Helical minibinder against a Caldivirga sterol-binding domain protein

The starting design was a 68-residue minibinder with two helices, both laid against a largely helical surface of a sterol-binding domain protein from Caldivirga. All structures and effects on binding described here were computed by a model, not measured.

Target sequence: MDLRYLSMSTSNDPYALIEAKVKEAEKLLSNVKGVKVFQFKGNDYEPFYVMVNNGSLTINKGIHSNPTLTIQVSGDVLAKLLNGQMDPVQAYLSGLIRLSGDLMEAMTLVSLITH

Starting design: SELTEEEIKEIIKKIRSQAKRFEKEIEKRLKKEKGMSKEERRELIAGALAIALFISAIRIISEIKKRN

Predicted structure:
């Protein structure tokens, strides 16, 4: 058994996993204008949100008053997704991830990264 | 250490490739769902693609940083 995989599989704090990559992810978002707020909620972790503010990226504990998109997902599932242990498309289509809010605003972020 | 411009271009290229793959996979699976309007399908594809690409971007950044 590879000890590196054991160490990664025991990391199940999705806030920490995303926070570790915030500076790098920010460089992909330099063209994003305005404020976008992606709220994460689940029963097994403190809610947190990722805010894109005119190209700046921050991560914050708590619940934002007006999120662009709310992602309802358990911390166990989110950690597995971030660690590459679960297919994100399958998880969404199976109902493990529920989205609410402005899905077209979420796609604006994606298209700016992909174009 | 910081990502170079070459690494940023590589990340973006990989994300674009994943977007094409995910969109086709999502469309294939959603065509099996009866009673879904064209608008409902488009919104579900957009949502699934957005979260799948967000997750993939974090993982691709991690992989490229690990090489350095």
């Amino acid at each position: 058994m590879d000890l590196r995989y054991l160490s990664m599989s025991t990391s199940n704090d999705p806030y920490a996993l995303i926070e570790a990559k915030v500076k790098e992810a920010e460089k992909l978002l330099s063209n994003v204008k305005g404020v976008k707020v992606f709220q994460f909620k689940g029963n097994d972790y403190e809610p947190f949100y990722v805010m894109v503010n005119n190209g700046s990226l921050t991560i914050n504990k708590g619940i934002h008053s007006n999120p662009t998109l709310t992602i309802q997902v358990s911390g166990d599932v989110l950690a597995k997704l971030l660690n590459g242990q679960m297919d994100p498309v399958q998880a969404y289509l199976s109902g493990l991830i529920r989205l609410s809010g402005d899905l077209m605003e979420a796609m604006t972020l994606v298209s700016l990264i992909t174009h | 250490s910081e990502l170079t411009e070459e690494e940023i271009k590589e990340i973006i290229k990989k994300i674009r490739s994943q977007a094409k793959r995910f969109e086709k996979e999502i469309e294939k699976r959603l065509k099996k769902e009866k009673g879904m309007s064209k608008e409902e399908r488009r919104e579900l594809i957009a949502g699934a693609l957005a979260i799948a690409l967000f997750i993939s971007a974090i993982r691709i950044i991690s992989e490229i940083k690990k090489r350095n």

The binder's second helix supplied much of the interface. Its Ile51, Phe54, Ile55 and Ile58 lay among hydrophobic target residues including Ile18, Phe40, Ile71, Leu81, Leu82 and Ile97, while its Ala46, Leu49 and Leu53 faced the target's Met107 and Val110. The first helix reached from the target's Lys27 and Leu28, past Ile113, to Val89 and Leu93. Near the binder's ends, Glu2 and Lys65 formed salt bridges with the target's Lys27 and Glu24, respectively.

Each trial made one edit to the binder and was compared with the incumbent, the leading design at that point.

Trial 1. A46M made the design more likely to bind, by the model, and was carried forward. On the second helix, the binder's Ala46 had touched the target's Met107, whereas methionine reached Leu103 and Met104. A long, flexible, nonpolar side chain probably covered this hydrophobic patch better than a methyl group could. The gain came even though the binder's Ile51 lost contact with the target's Ile71 and Tyr92, and its Lys65 lost the salt bridge to Glu24.

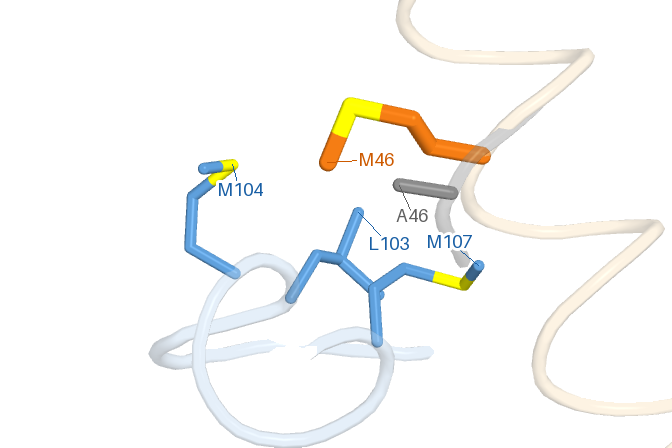
A46M beside the target's Leu103, Met104 and Met107, with the old side chain in gray, the new one in orange and target residues in blue. Here and below, any dashes link polar atoms that lie close in one sampled model; the text goes by what most predictions agree on, which may be fewer bonds.

Trial 2. With I58A, the model rated binding far less likely, and the incumbent stayed. The binder's Ile58, on the second helix, had rested against the target's Lys21 and Leu82. The alanine variant could not be placed reliably on the target. Cutting the side chain back presumably left a gap between the leucine and the lysine, whose hydrocarbon stem can serve as a nonpolar surface.

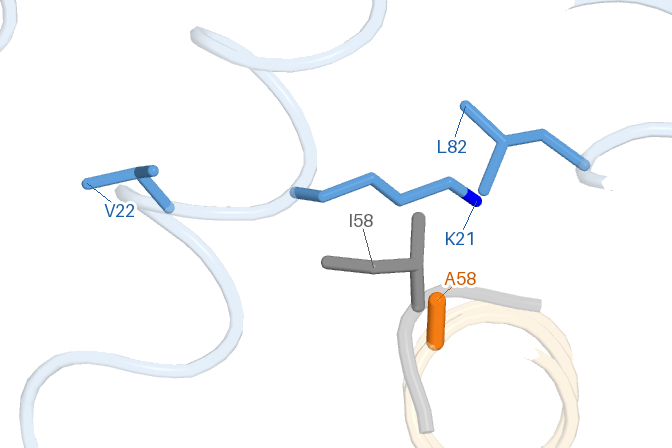
I58A with the target's Lys21, Val22 and Leu82.

Trial 3. R59S was dropped because it left the design much less likely to bind, by the model. The binder's Arg59 had lain across the target's Leu82 and the loop residue Gly84, and with serine there was no dependable pose. The arginine had no salt bridge to the target, so what mattered may have been how its long, flexible chain fitted along that surface.

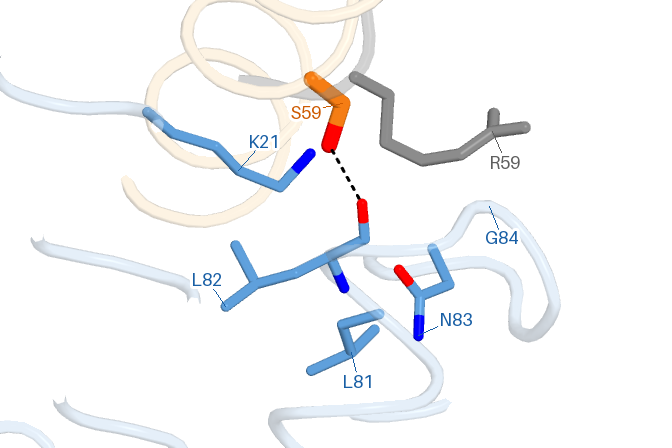
R59S near the target's Leu81, Leu82, Asn83 and Gly84.

Trial 4. L53Q made predicted binding far less likely and was not kept. In the middle of the second helix, the binder's Leu53 had met the target's Val110. The model found no convincing arrangement for the variant. Glutamine is close to leucine in size, but its amide needs hydrogen-bond partners that a valine side chain cannot offer, which suggests that this spot needed a nonpolar residue.

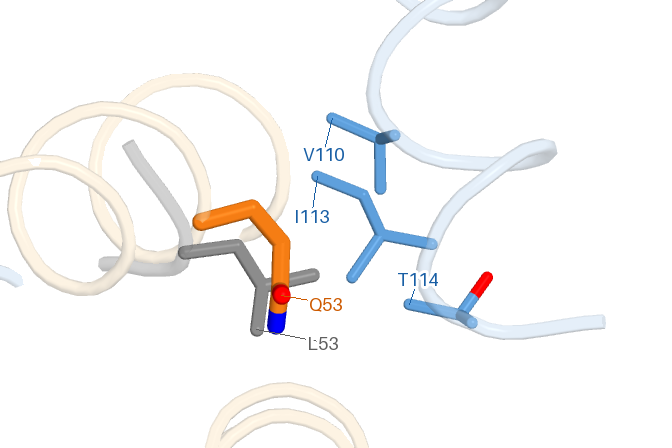
L53Q facing the target's Val110, Ile113 and Thr114.

Trial 5. After A52Q the design was much less likely to bind, by the model, so alanine stayed. The binder's Ala52 had sat against the target's Pro88. Glutamine touched both Pro88 and Val89, and the binder's Ala48 also met Val89. However, the binder's Phe22 lost Val89, its Arg29 lost a hydrogen bond to Gln90, and its Met46 lost Leu103. The larger, polar side chain seems to have crowded a close fit and displaced more useful contacts.

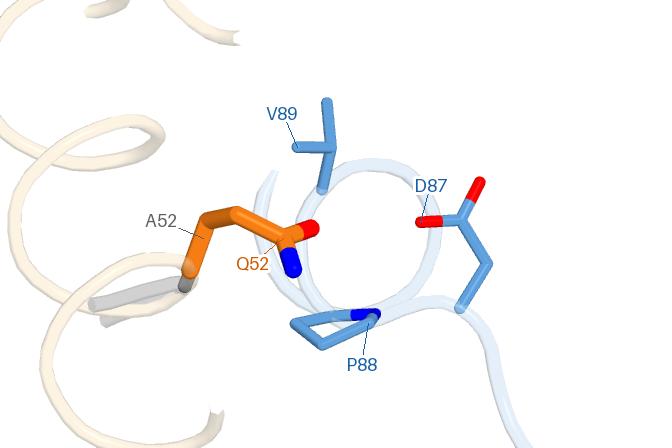
A52Q with the target's Asp87, Pro88 and Val89.

Trial 6. The model judged the I11L variant far less likely to bind, and it was set aside. On the first helix, the binder's Ile11 had leaned on the target's Leu28, and the leucine version had no trustworthy pose. The two residues are equally large and similarly hydrophobic, so the contacts did not explain such a drop. Isoleucine's branching close to the backbone may have mattered, either at the interface or within the binder.

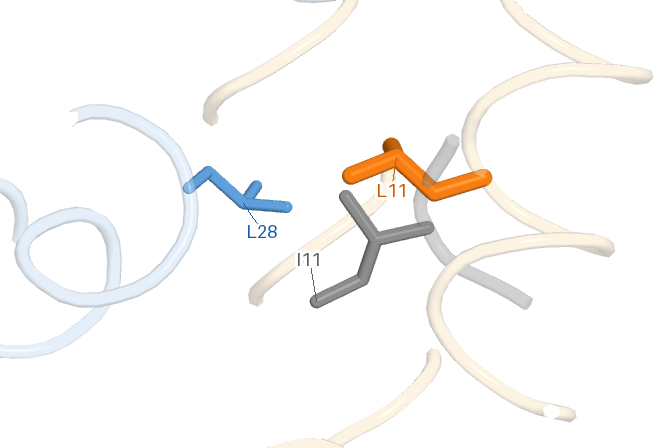
I11L next to the target's Leu28.

Trial 7. K65R lowered the modelled likelihood of binding, and the incumbent was unchanged. Near the end of the second helix, the binder's Lys65 had touched the target's Glu24. Arginine kept that contact and added a salt bridge, but the binder's Phe54 lost the target's Phe40. An ion pair at the rim is often worth little because water competes for both charges, and it may not have made up for the lost aromatic contact.

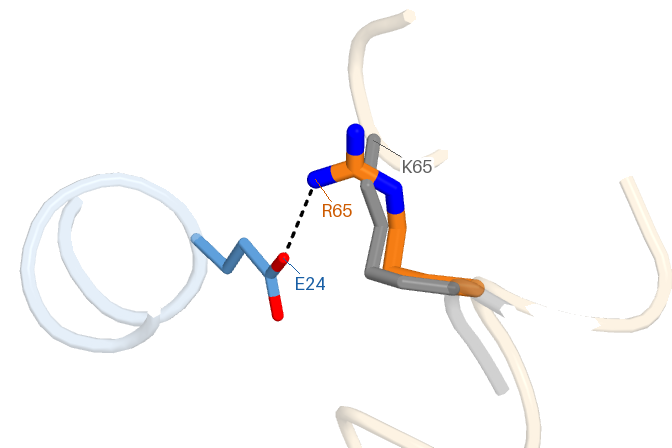
K65R opposite the target's Glu24.

Trial 8. L44F left the design far less likely to bind, by the model, and was discarded. In the incumbent, the binder's Leu44, early in the second helix, lay against the target's Leu93. With phenylalanine, the model could not settle on a complex. The edit preserved nonpolar character, so the likelier problem was a broad, rigid ring in a space that suited leucine.

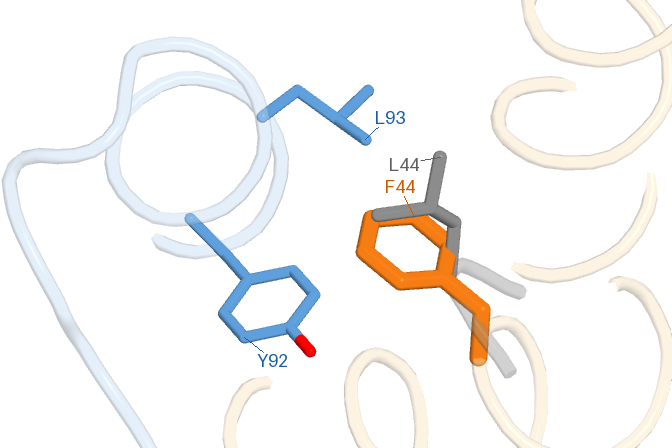
L44F beside the target's Tyr92 and Leu93.

Trial 9. Binding was predicted to be much less likely with R59Y, and arginine was again retained. The contacts of the binder's Arg59 with the target's Leu82 and Gly84 gave way to an uncertain pose. Since both small serine and bulky tyrosine had fared badly, size alone was not the explanation. Arginine's reach, flexibility or charge could each have contributed, and these trials did not separate them.

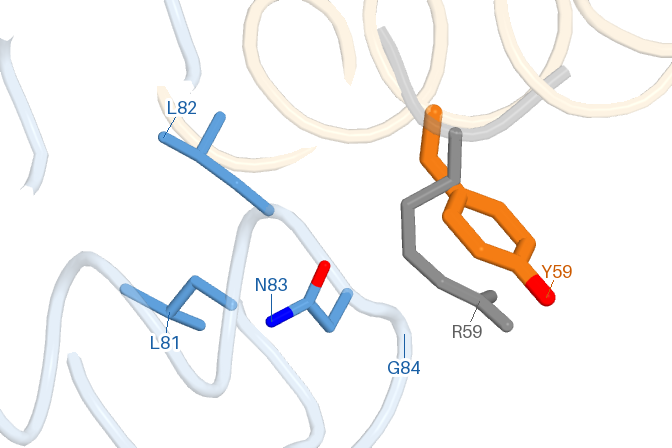
R59Y with the target's Leu81, Leu82, Asn83 and Gly84.

Trial 10. G47R was rejected, with the model rating the design far less likely to bind. The binder's Gly47, on the second helix, had only grazed the target's Tyr92, Leu99 and Leu103. No reliable complex emerged with arginine. Glycine probably let the helix approach closely here, whereas a long, charged side chain would have been forced among hydrophobic residues. Light contact did not necessarily mean spare room.

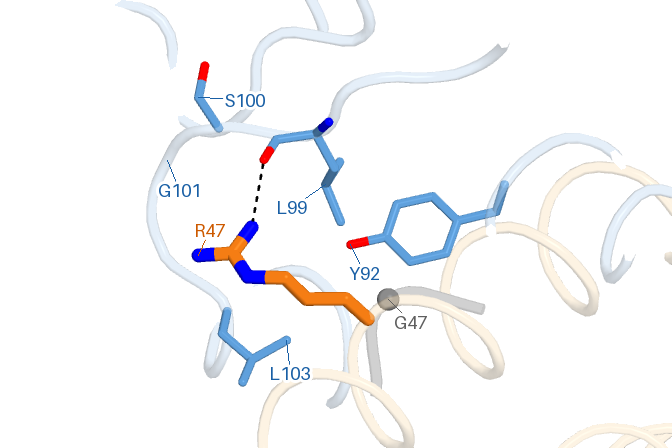
G47R near the target's Tyr92, Leu99, Gly101 and Leu103.

Trial 11. By the model, R29F made binding more likely, and the variant became the incumbent. Late in the first helix, the binder's Arg29 had hydrogen-bonded to the target's Gln90 and touched Leu93. Phenylalanine kept only the Leu93 contact. The binder's Glu25 took up a hydrogen bond to Gln90 and made contact with it and with Val89, while its Ile26 lost Val89. The ring plausibly made a better partner for the leucine, with a neighbor taking over the polar role.

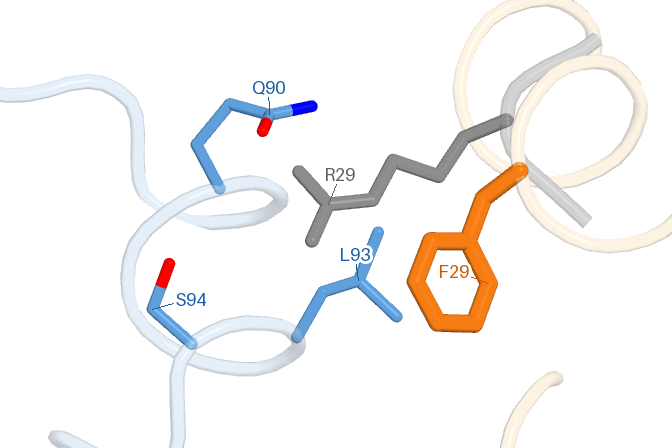
R29F with the target's Gln90, Leu93 and Ser94.

Trial 12. I55L made the design much less likely to bind, by the model, and went no further. The binder's Ile55 had nestled among the target's Leu81, Leu82 and Pro88, but leucine reached only Leu81. One helical turn away, the binder's Arg59 also lost Leu82 and Gly84. Moving the side-chain branch outward apparently spoiled the fit of this stretch of helix, although size and hydrophobicity were much the same.

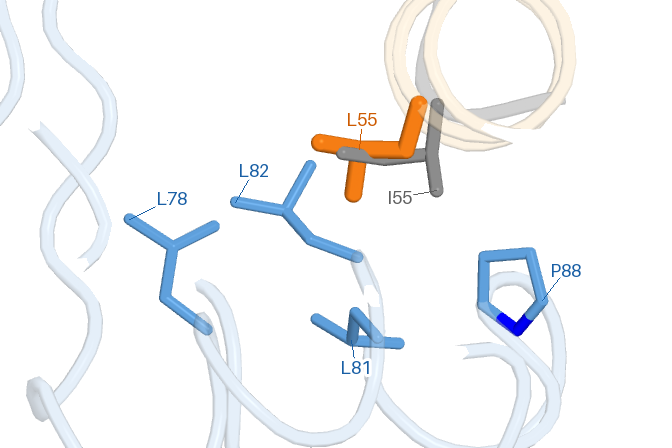
I55L among the target's Leu78, Leu81, Leu82 and Pro88.

Trial 13. With A50I the design was far more likely to bind, by the model, and the edit joined A46M and R29F in the incumbent. On the second helix, the binder's Ala50 had made only faint contact with the target's Met107 and Val110. Isoleucine settled against Leu103, Ala106 and Met107, probably filling an underused hydrophobic hollow. Elsewhere, the binder's Arg16 moved its hydrogen bond from the backbone of the target's Thr114 to that of Ile113, and its Ile61 gained Lys21. The binder's Leu3 lost a backbone hydrogen bond to the target's Lys27, and its Glu25 no longer pressed against Gln90, though that hydrogen bond remained.

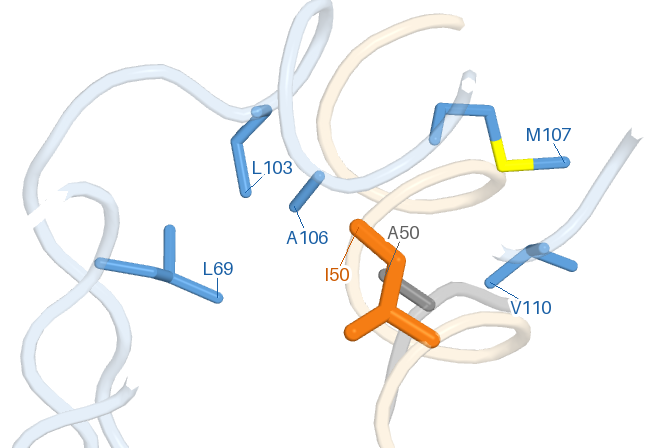
A50I with the target's Leu69, Leu103, Ala106, Met107 and Val110.

Trial 14. S62Y was less likely to bind than the incumbent, according to the model, and was not adopted. Late in the second helix, the binder's Ser62 had just brushed the target's Lys21. Tyrosine lay against both Lys21 and the target's Leu3, while the binder's Ile61 traded Lys21 for Leu28. The ring may have displaced a neighbor's contact for little return, though the contacts did not clearly account for the decline.

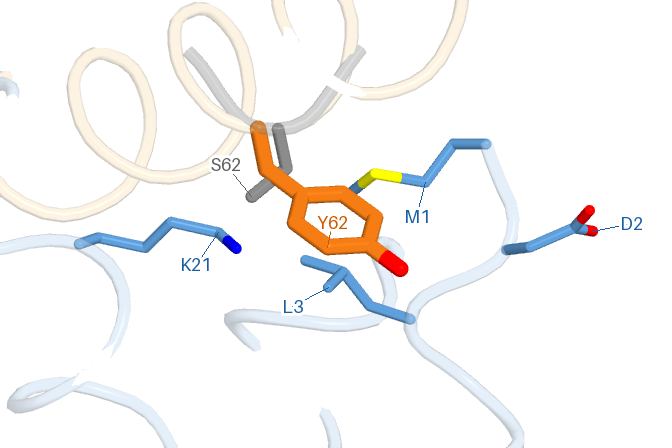
S62Y near the target's Met1, Asp2, Leu3 and Lys21.

Trial 15. F22Q sharply reduced the predicted likelihood of binding, so phenylalanine stayed. On the first helix, the binder's Phe22 had covered the target's Pro88 and Val89, whereas glutamine hardly reached Val89. The binder's Ile26 regained Val89, but its Glu25 lost the hydrogen bond to Gln90, its Leu3 lost Glu24, and its Arg16 shifted from Ile113 back toward Thr114 and His115. Removing the ring from this nonpolar ridge seems to have unsettled contacts along the whole helix.

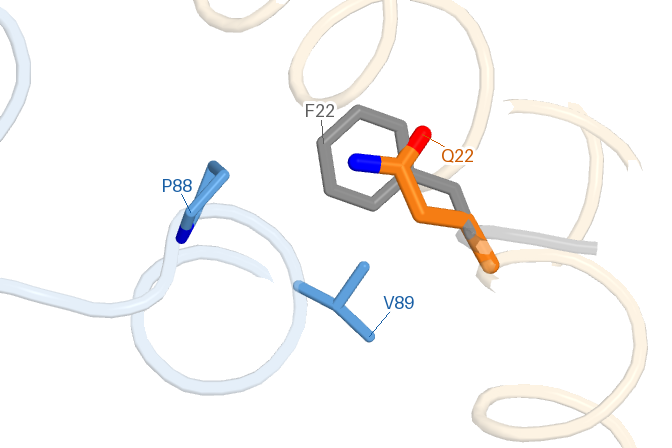
F22Q beside the target's Pro88 and Val89.

Trial 16. K31A left the design about as likely to bind as before, by the model, and the incumbent stood. Neither lysine nor alanine at this late position in the binder's first helix made lasting contact with the target. Both are comfortable in a helix, so there was little reason to expect an effect.

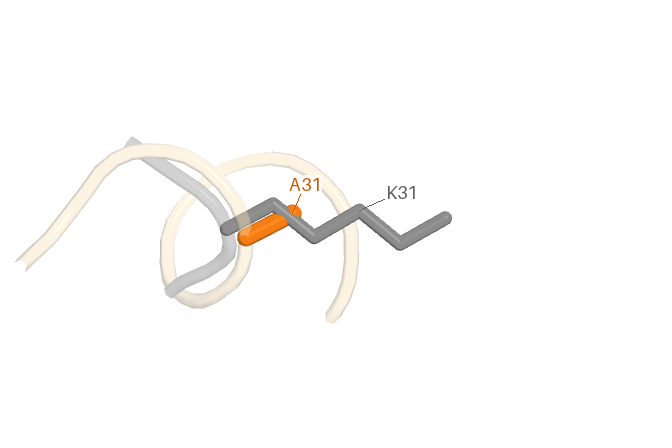
K31A, with no target residue close enough to be drawn.

Trial 17. The model saw essentially no change in the likelihood of binding with I15L, which was not carried forward. Leucine touched the target's Ile113 just as the binder's Ile15 had, although the nearby binder residue Ile12 lost the target's Leu28. Unlike positions 11 and 55, this first-helix site appeared to accept either branching pattern.

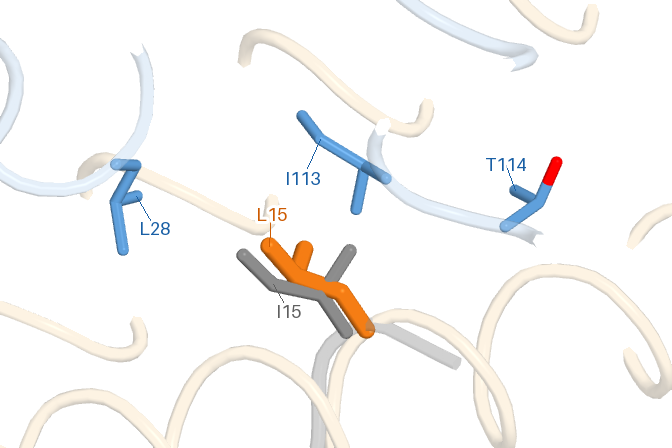
I15L with the target's Leu28, Ile113 and Thr114.

Trial 18. E43R was neither clearly more nor less likely to bind, by the model, and glutamate was retained. Early in the binder's second helix, both Glu43 and its arginine replacement lay against the target's Leu103. Indifference to the charge reversal suggested that the contact came from the hydrocarbon stem that both residues have.

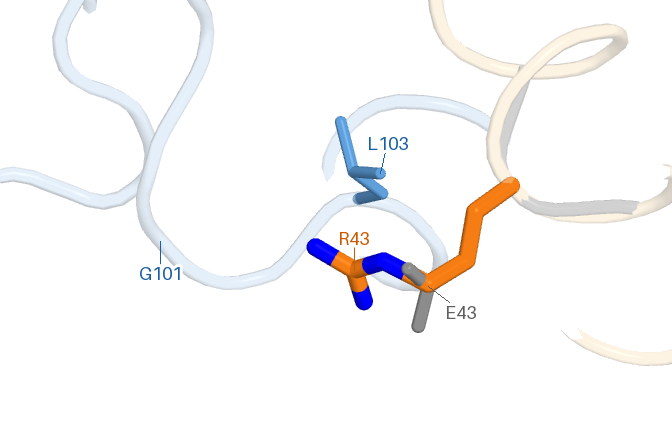
E43R near the target's Gly101 and Leu103.

Trial 19. With K65A, predicted binding was about as likely as for the incumbent, which was kept. By this stage the binder's Lys65 again formed a salt bridge with the target's Glu24. Alanine made no steady contact with the target, while the binder's Ile61 picked up Leu28. Together with K65R, this suggested that the salt bridge contributed little: gaining it had not helped, and losing it did no evident harm.

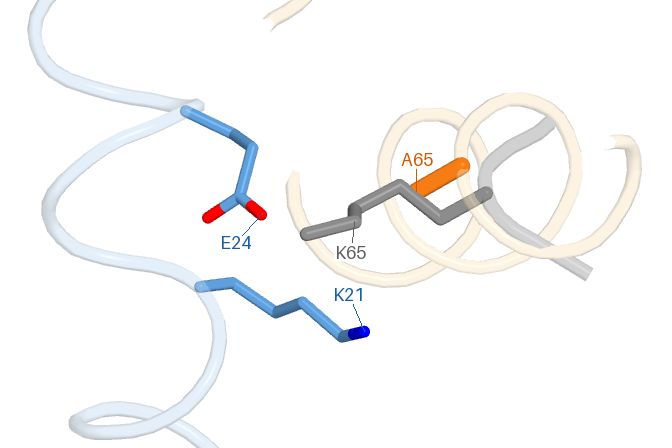
K65A with the target's Lys21 and Glu24.

The best design overall was the one from trial 13, carrying R29F+A46M+A50I. By the model, it was far more likely to bind than the starting design, and its interface was predicted with confidence.

Final design: SELTEEEIKEIIKKIRSQAKRFEKEIEKFLKKEKGMSKEERRELIMGALIIALFISAIRIISEIKKRN

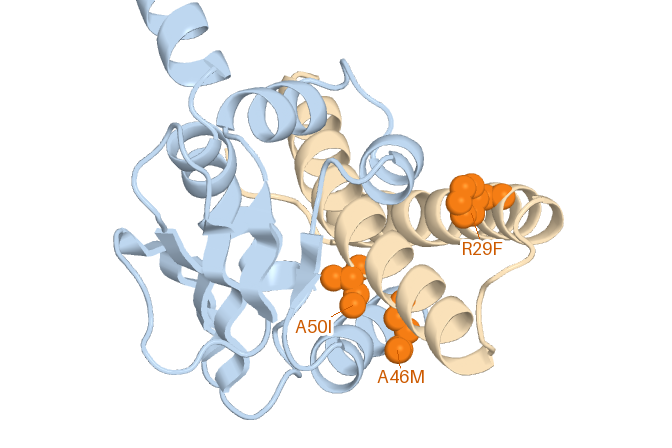
The whole final complex, with the target in pale blue, the binder in pale orange and the side chains that differ from the start as orange spheres.

For this target, the predictions favored closely fitted nonpolar contact, carried mainly by the binder's second helix. The patch around the target's Leu103, Met104, Ala106 and Met107 rewarded larger hydrophobic side chains, namely isoleucine at binder position 50 and methionine at 46. The target's Leu93 was well served by the binder's Phe29 and Leu44, the Pro88 and Val89 ridge by Phe22, and Val110 by Leu53. Around the target's Leu81 and Leu82, the model preferred to keep the binder's Ile55, Ile58 and Arg59, and it likewise preferred Ile11 against the target's Leu28. The binder's Ile51 and Phe54 also lay in the hydrophobic center of the interface, but were never edited.

The predictions argued against large polar or charged replacements for the binder's Gly47 and Ala52, glutamine at the nonpolar positions 22 and 53, and aromatic rings at 44, 59 and 62. They also disfavored shortening the side chains at 58 and 59, and exchanging isoleucine for leucine at 11 and 55. Binder positions 15, 31 and 43 tolerated the edits tried, and 65 tolerated alanine though not arginine. Overall, the model favored filling available hydrophobic space, with the existing close fits left intact, over adding charge pairs at the rim.